Designing an antibody Fv against a bacterial DUF2190 family protein

Target sequence: MASGPAKFVQEGGSIDYTPGADVLVGAVVVQADLIGITQAPIKAGQLGSIAVTGVFDFNKAVGAGSAIPAGTLTYWDAAAQNATKNAAAGANKLIGKAVKATVDADTIVRVRLQQ

Starting Fv, numbered sequentially along the heavy (H:) and light (L:) chains, with target residues left unprefixed below: VH: EVQLVQSGAEVKKPGASVKVSCKASGYTFIDYEIYWVRQAPGQGLEWIGEIFTFDGSTNFNEKFKSRATLTVDTSTSTAYLELSSLRSEDTAVYYCARAVREFYWGQGTLVTVSS VL: DIQMTQSPSSLSASVGDRVTITCKASQNIDKYLAWFQQKPGKAPKGLIRSADTLLSGVPSRFSGSGSGTDFTLTISSLQPEDFATYYCQQTRSTTYTFGQGTKVEIK

This is the structural model for those sequences.
């Protein structure tokens, strides 16, 4: 049986990642438009993995107008290290969709990764 | 393909109001903010505000906050800018835009305010 | 509001020239900076997002650099279709302010 130019490697729920510096568990890793989450600490130079699917709780911006409705696209503000509904004209990278509504005072938002 | 099609040119007298429409197609309207920008003849670009189409919440340039209203009609995938208490200084081309990953602009709507 | 100041306000250049336009923010905006090209009678066209990321369909002679408060748009070899007005815009925080523009004219 002939095969095309592609070959199966893995299911792809997590992918390989070798950080340049020590990273803690729950680090949000941005690789261009790809968002991944570490699920264990990884030392600099060590091969580890980041989750690229699943549902995660993210720190959320607080204050007036910061509520994120359920079902909306949610973005990562890498400068503030917070999830936000604000795309900042495309400067904030897409995480996925919020699975539960939040209010302005909430410090956490639950987001299903979607890339 | 993504398109933003705006209503036609308007001529208004000082003190009147104008309502500019922006009809979106080619994408899921409630997923993305709509921005409004204007440009007076021979002048630069001026950001007016944005509307989150999912829930109708807004952010404004303070300069316009007391006179500008942004709304959406999700059933027609249309955003609206209304500017009241018009002055001759409000003569400009008004643009709507969607700016996530790529920038998509409406064709512009000339609003002329003259006595 | 974060003020955005472009330099120069205008410049004259010849086809093939290297052109550099700068944009300075009144406070740190990290890399939350976009560049636009606008020709007379047309809507602006996006060139660069996130200070240095070239948008789809934009020629590789355009490049952006900078972080914090100082940003640069470079056209490595000016072409006839590049005579236009260029704007920067910060998107760190609302109001998403534009620079005043830089007009690039044929010499």
């Amino acid at each position: 049986m002939a095969s095309g130019p592609a070959k199966f490697v893995q299911e792809g729920g997590s992918i390989d990642y070798t950080p340049g510096a020590d990273v803690l568990v729950g680090a949000v890793v941005v690789q261009a438009d790809l968002i991944g989450i570490t699920q264990a600490p990884i030392k600099a130079g060590q091969l580890g993995s980041i989750a690229v699917t699943g549902v995660f709780d993210f720190n959320k911006a607080v204050g007036a107008g910061s509520a994120i409705p359920a079902g909306t696209l949610t973005y990562w503000d890498a400068a503030a290290q917070n999830a936000t509904k604000n795309a900042a004209a495309g400067a904030n990278k897409l995480i996925g969709k919020a699975v539960k509504a939040t209010v302005d005072a909430d410090t956490i938002v639950r987001v299903r990764l979607q890339q | 393909e993504v398109q933003l099609v705006q209503s036609g040119a308007e001529v208004k007298k000082p003190g009147a109001s104008v309502k500019v429409s922006c009809k979106a197609s080619g994408y899921t309207f409630i997923d993305y903010e709509i921005y409004w920008v204007r440009q007076a003849p021979g002048q630069g670009l001026e950001w007016i505000g944005e509307i989150f189409t999912f829930d109708g919440s807004t952010n404004f340039n303070e300069k316009f906050k007391s006179r500008a209203t942004l709304t959406v009609d999700t059933s027609t995938s249309t955003a609206y800018l209304e500017l009241s208490s018009l002055r001759s200084e409000d003569t400009a081309v008004y643009y709507c835009a969607r700016a996530v990953r790529e920038f998509y602009w409406g064709q512009g709507t000339l609003v002329t305010v003259s006595s | 509001d974060i003020q955005m100041t472009q330099s120069p306000s205008s410049l004259s250049a010849s086809v093939g020239d290297r052109v550099t336009i700068t944009c300075k923010a009144s406070q740190n905006i990290d890399k939350y900076l976009a560049w636009f090209q606008q020709k007379p009678g047309k809507a602006p066209k996006g060139l660069i997002r996130s200070a240095d990321t070239l948008l789809s369909g934009v020629p590789s002679r355009f490049s952006g650099s900078g972080s914090g408060t100082d940003f640069t748009l470079t056209i490595s070899s000016l072409q006839p279709e590049d005579f236009a007005t260029y704007y920067c815009q910060q998107t760190r925080s609302t109001t998403y302010t534009f620079g005043q523009g830089t007009k690039v004219e044929i010499k």

All structures and binding outcomes here are computed predictions, and none is an experimental measurement.

Step 1. Is the combination of E to Y at position H:50, A to K at position H:99 and R to K at position L:49 predicted to gain affinity? Result: No, predicted affinity falls sharply, and the starting design remains the reference, the best design so far. In it, H:E50 grazes N86, H:A99 lies against A89 with a backbone hydrogen bond to G90, and framework residue L:R49 forms a salt bridge with D33. The variant cannot be placed reliably on the target. Burying a lysine beside A89 may be costly, but no change is tested alone.

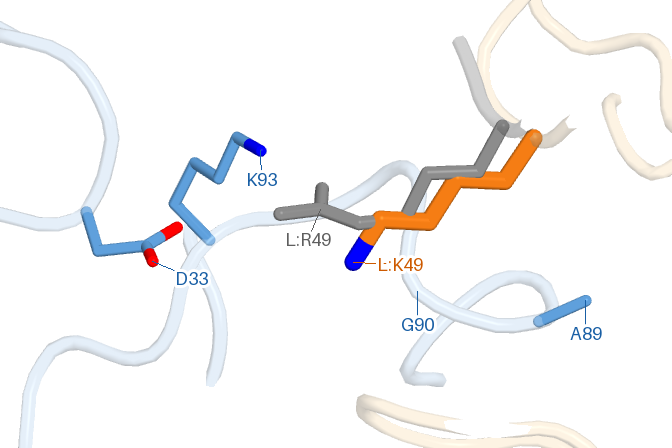
R to K at position L:49 near target D33, A89, G90 and K93, with the old side chain gray, the new one orange and target residues blue. Here and below, any dashes link polar atoms that lie close in one sampled model; the text follows the consensus of the predictions, so the two can differ.

Step 2. Do D to S at position L:30, S to D at position L:50 and Y to R at position L:96 sacrifice predicted binding strength? Result: Yes, a great deal of it. L:D30 and L:S50 only brush A79 and A91, whereas L:Y96 hydrogen-bonds to N86 and rests against A88. The variant has no dependable binding geometry. New charges beside an alanine-rich loop are a possible cause.

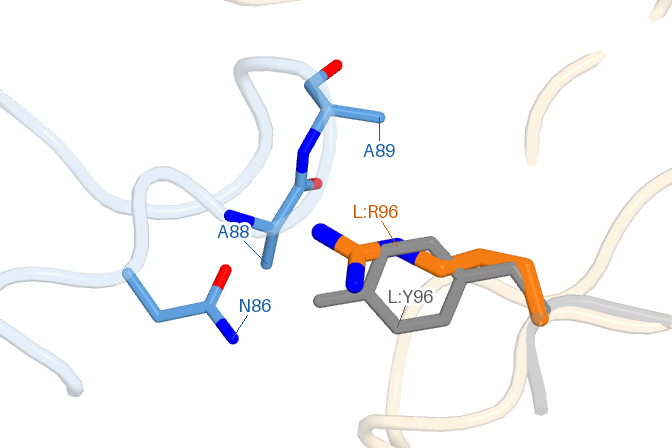
Y to R at position L:96, overlaid on the reference pose near N86, A88 and A89.

Step 3. For D to N at position H:55, in which direction does predicted binding move? Result: Downward. In CDR-H2, H:D55 forms a salt bridge with K85, while the neutral asparagine merely skims P69. The hydrogen bonds from H:S57 to K85 and from L:Y96 to N86 also go, although L:D30 settles against A79. Since the side chains are similar in shape, the negative charge probably matters.

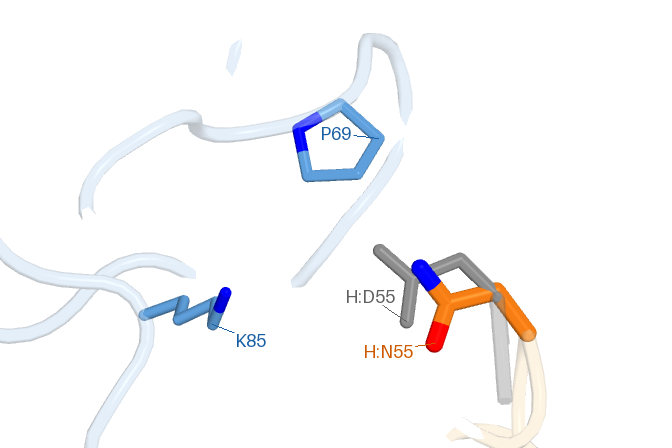
D to N at position H:55, beside P69 and K85.

Step 4. Do D to Y at position H:55 and Y to L at position L:32 bring a predicted gain in affinity? Result: No, predicted affinity drops steeply, with no trustworthy pose. The first change removes the charge paired with K85. The second removes a CDR-L1 tyrosine that hydrogen-bonds to D77 and N92 and lies against A88, A91 and N92. Leucine has no hydroxyl for those bonds, so either change could contribute.

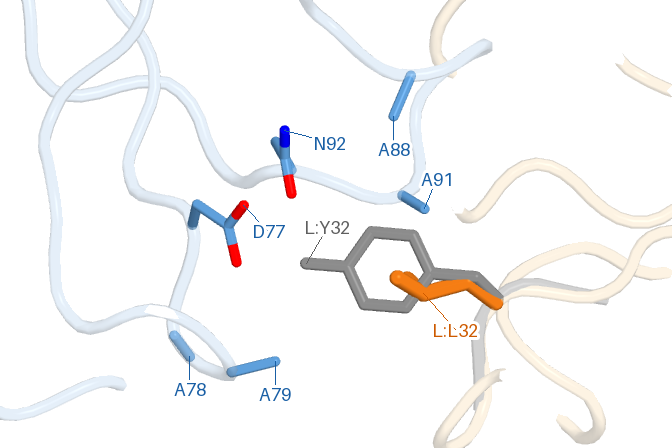
Y to L at position L:32, overlaid on the reference pose near D77, A88, A91 and N92.

Step 5. Is predicted strength sacrificed by S to D at position H:57, A to F at position H:99 and D to Y at position L:30? Result: No, predicted strength improves, and this variant becomes the reference. H:D57 turns a hydrogen bond with K85 into a salt bridge. H:F99 keeps the contact with A89, though not the backbone bond to G90, and H:F103 now meets A89 too. L:Y30 sits against A79, which the aspartate hardly reached. An acid by the lysine and rings over alanines all seem suitable, but their shares cannot be separated.

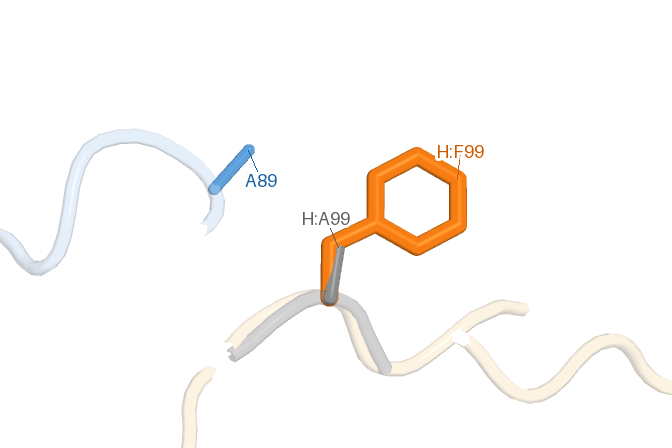
A to F at position H:99, next to A89.

Step 6. Which way does R to L at position L:92 shift predicted binding? Result: Steeply downward. L:R92 in CDR-L3 makes a salt bridge with D77, and leucine keeps only a faint contact with A79. H:F99 gains a backbone bond to G90 and L:Y32 reaches A79, but these apparently cannot make up for the lost charge pair.

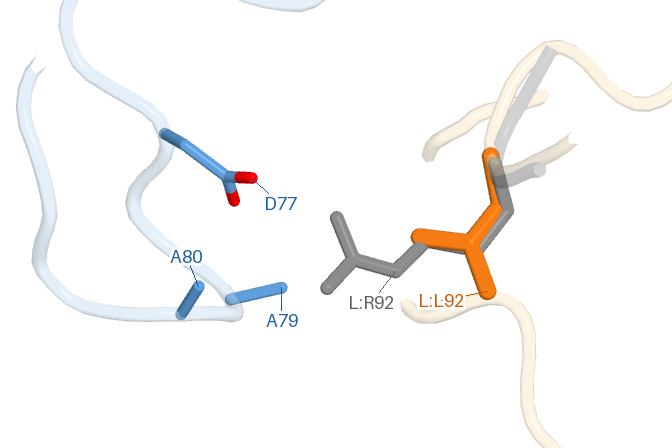
R to L at position L:92, near D77, A79 and A80.

Step 7. Do D to S at position H:31 and Y to A at position L:96 raise predicted affinity? Result: No, they lower it. H:S31 in CDR-H1 contacts L73 just as the aspartate does. L:A96 loses the tyrosine's hydrogen bond to N86 and makes no lasting contact, while H:V100 gains a backbone bond to G90. The missing tyrosine is the more visible loss, but this pair cannot establish it as the cause.

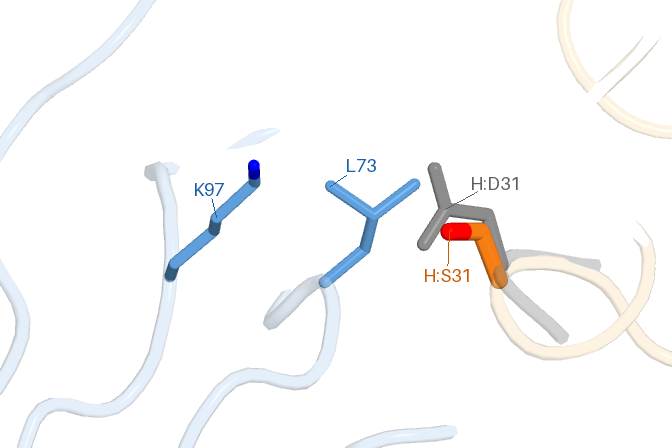
D to S at position H:31, near L73 and K97.

Step 8. Does R to H at position H:101 sacrifice predicted strength? Result: No, it is roughly preserved, and the reference stays. H:R101 in CDR-H3 lies against D33 and forms a salt bridge with it, whereas histidine has no persistent target contact. This bridge seems to add little, perhaps because L:R49 also pairs with D33.

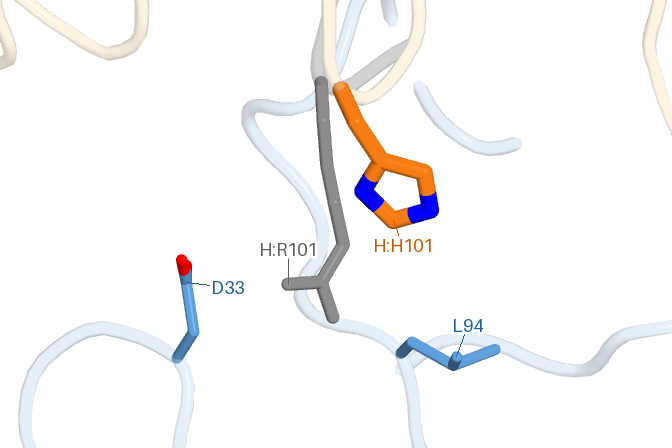
R to H at position H:101, near D33 and L94.

Step 9. With N to A at position H:59 and Y to T at position L:32, which way does predicted binding go? Result: Downward. H:A59 gives up only a marginal contact with N86. L:T32 still touches A91 but loses the tyrosine's hydrogen bonds to D77 and N92 and its fit against A88 and N92. The short threonine is the likelier cause, though it is not isolated.

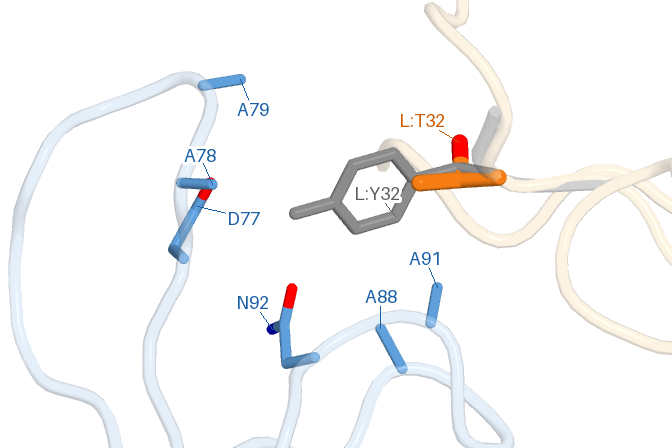
Y to T at position L:32, among D77, A88, A91 and N92.

Step 10. Is R to H at position L:92 predicted to be a gain-of-affinity substitution? Result: No, it reduces predicted affinity. Histidine, shorter and mostly neutral, loses the D77 salt bridge and only grazes A79. H:Y35, H:V100 and L:Y32 gain contacts with A89, Y75 and A79 respectively, while H:F103 leaves A89. Together with step 6, this suggests that D77 needs a long, positive partner here.

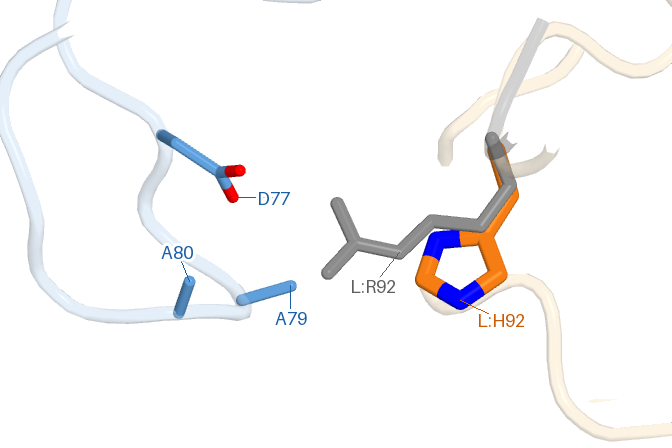
R to H at position L:92, near D77, A79 and A80.

Step 11. Does D to S at position H:31, on its own, cost predicted strength? Result: Yes, predicted binding weakens. Both side chains rest against L73, and H:Y35 even gains contact with A89, so the contacts do not explain the decline. It does show that the loss in step 7 need not come from L:A96.

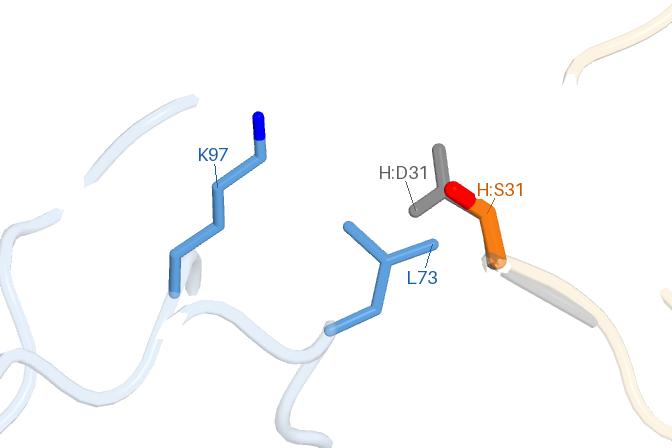
D to S at position H:31, shown with L73 and K97.

Step 12. For Y to F at position L:96, what is the direction of any shift in predicted binding? Result: There is essentially none, and the change is not kept. Without the hydroxyl, the hydrogen bond to N86 disappears, but the ring lies against A88 and A89. H:F103 loses its contact with A89. Nonpolar contact plausibly offsets the missing bond.

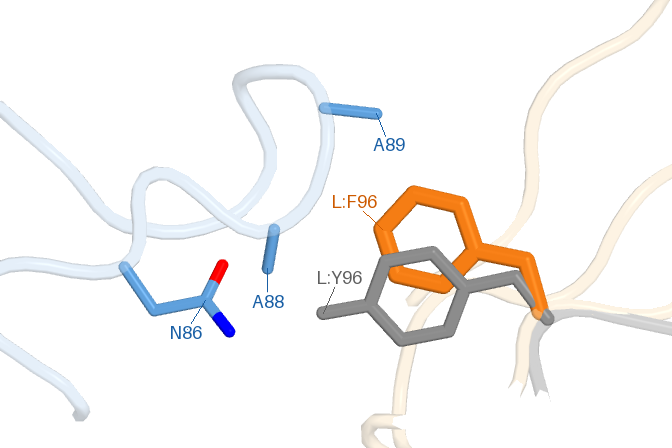
Y to F at position L:96, beside N86, A88 and A89.

Step 13. Are Y to I at position H:32 and S to H at position L:50 predicted to gain affinity? Result: No, predicted affinity declines. H:Y32 leans on the strand residue L73, a contact isoleucine does not maintain. In CDR-L2, L:H50 trades the serine's hydrogen bond to the G90 backbone for contact with A91. H:E33 gains contact with N86 and H:V100 a backbone bond to G90, evidently without compensating. Either change may be responsible.

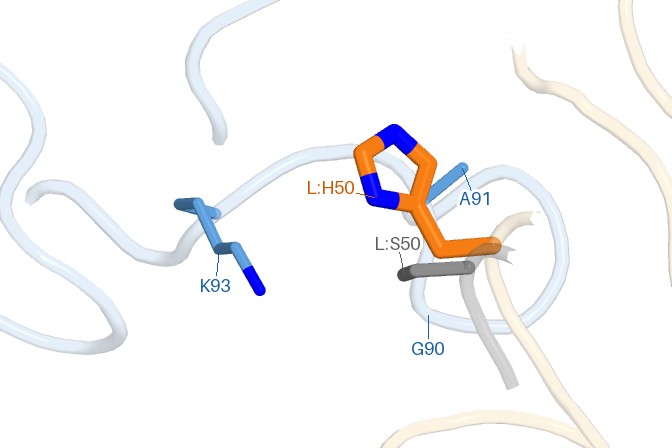
S to H at position L:50, near G90, A91 and K93.

Step 14. Do F to Y at position H:99 and R to M at position L:49 sacrifice predicted strength? Result: Yes, they do. H:Y99 stays against A89, although H:F103 loses touch with it. L:M49 only brushes A89 and G90, giving up the arginine's salt bridge to D33 and hydrogen bond to the G90 backbone. Those losses may outweigh any relief from removing a positive charge near K93, though the added hydroxyl at H:99 could also matter.

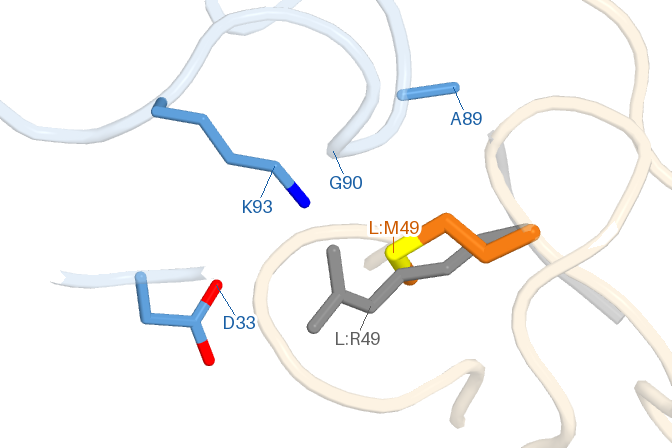
R to M at position L:49, near D33, A89, G90 and K93.

Step 15. In which direction do F to R at position H:54 and V to G at position H:100 move predicted binding? Result: Upward, and both enter the reference. H:R54 keeps the phenylalanine's contacts with P69 and T72, and also lies along G71 and hydrogen-bonds to its backbone. H:G100 sheds the valine's slight contacts with Y75 and A87 but still skims A89 and G90, while H:R101 gains a bond to the D33 backbone. Arginine offers both a nonpolar stem and a polar tip, and glycine may let CDR-H3 adjust, so the credit remains unassigned.

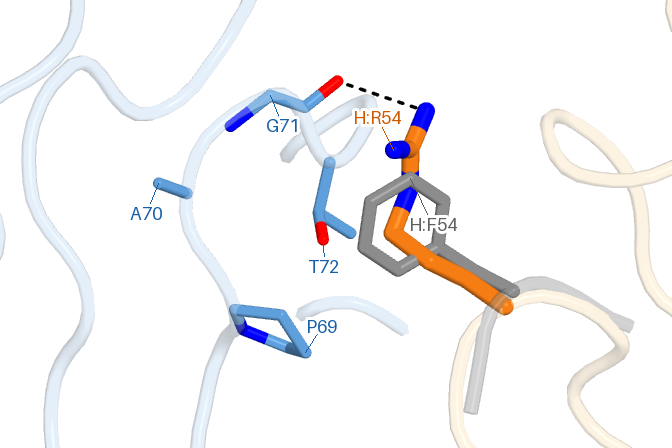
F to R at position H:54, beside P69, A70, G71 and T72.

Step 16. Does R to Y at position H:101 yield a predicted gain in affinity? Result: Yes, predicted affinity improves, and the reference takes this change. The salt bridge and backbone bond to D33 go, but the tyrosine lies against D33 and G90 and hydrogen-bonds to the L94 backbone. L:S50 exchanges its bond to G90 for contact with A91. With histidine neutral in step 8, the gain probably reflects tyrosine's reach and fit more than the removal of charge.

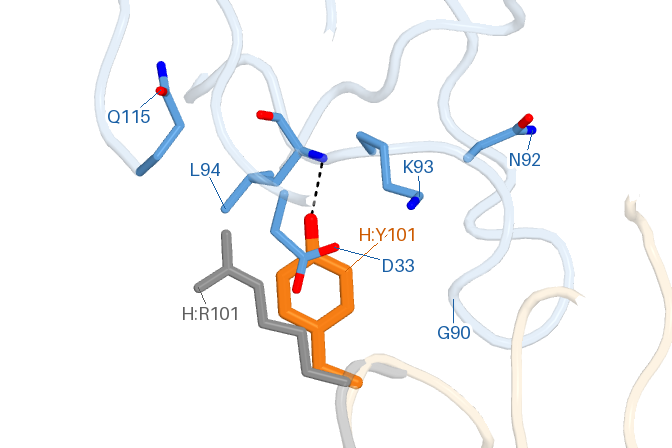
R to Y at position H:101, near D33, G90 and L94.

Step 17. Is predicted strength sacrificed by Y to W at position H:101 and Y to W at position L:32? Result: Yes, heavily, and the variant finds no reliable placement. In the reference, H:Y101 hydrogen-bonds to the L94 backbone and L:Y32 to D77 and N92. Tryptophan is bulkier and lacks the hydroxyl, so it may fit poorly at either site or both.

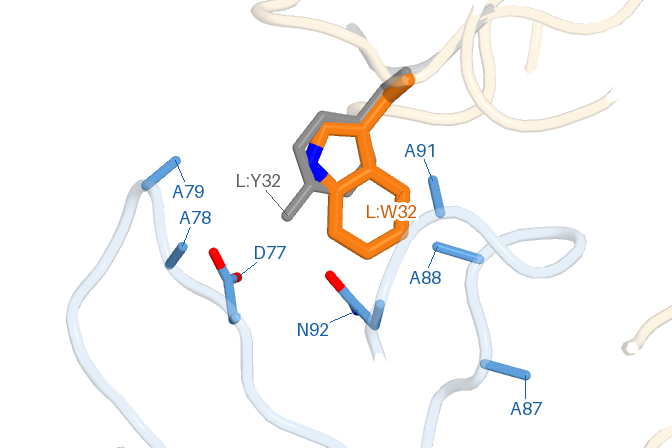
Y to W at position L:32, overlaid on the reference pose near D77, A88, A91 and N92.

The best design is the reference from step 16, which carries H:R54, H:D57, H:F99, H:G100, H:Y101 and L:Y30. Its interface is modelled with confidence, and it is predicted to bind far better than the start.

Final sequence: VH: EVQLVQSGAEVKKPGASVKVSCKASGYTFIDYEIYWVRQAPGQGLEWIGEIFTRDGDTNFNEKFKSRATLTVDTSTSTAYLELSSLRSEDTAVYYCARFGYEFYWGQGTLVTVSS VL: DIQMTQSPSSLSASVGDRVTITCKASQNIYKYLAWFQQKPGKAPKGLIRSADTLLSGVPSRFSGSGSGTDFTLTISSLQPEDFATYYCQQTRSTTYTFGQGTKVEIK

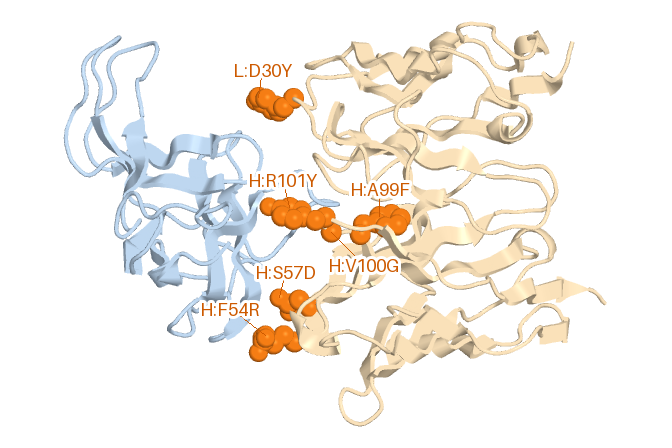
The final complex, with the target pale blue, the binder pale orange and side chains that differ from the start as orange spheres.

For this target, the predictions favor a binder that surrounds the loop from K85 to N92 and pairs with nearby charges. The clearest needs are an acid at H:55 for K85 and arginine at L:92 for D77. H:D57 on K85 and L:R49 on D33 are also favored, though tested only alongside other changes. H:D31, by L73, is preferred to serine for reasons the contacts leave unclear.

The predictions also favor aromatic side chains on the target's small and nonpolar residues: H:F99 on A89, L:Y30 on A79, H:Y32 on L73, and tyrosine or phenylalanine at L:96. Tyrosine suits places where it can also hydrogen-bond, at H:101 to the L94 backbone and at L:32 to D77 and N92. H:R54, reaching the G71 backbone, is favored in combination with H:G100.

The predictions argue against neutralizing H:55 or L:92. Less certainly, since these changes come in groups, they also argue against replacing L:Y32, enlarging H:Y101 to tryptophan, and placing new charges against A88, A89 or A91.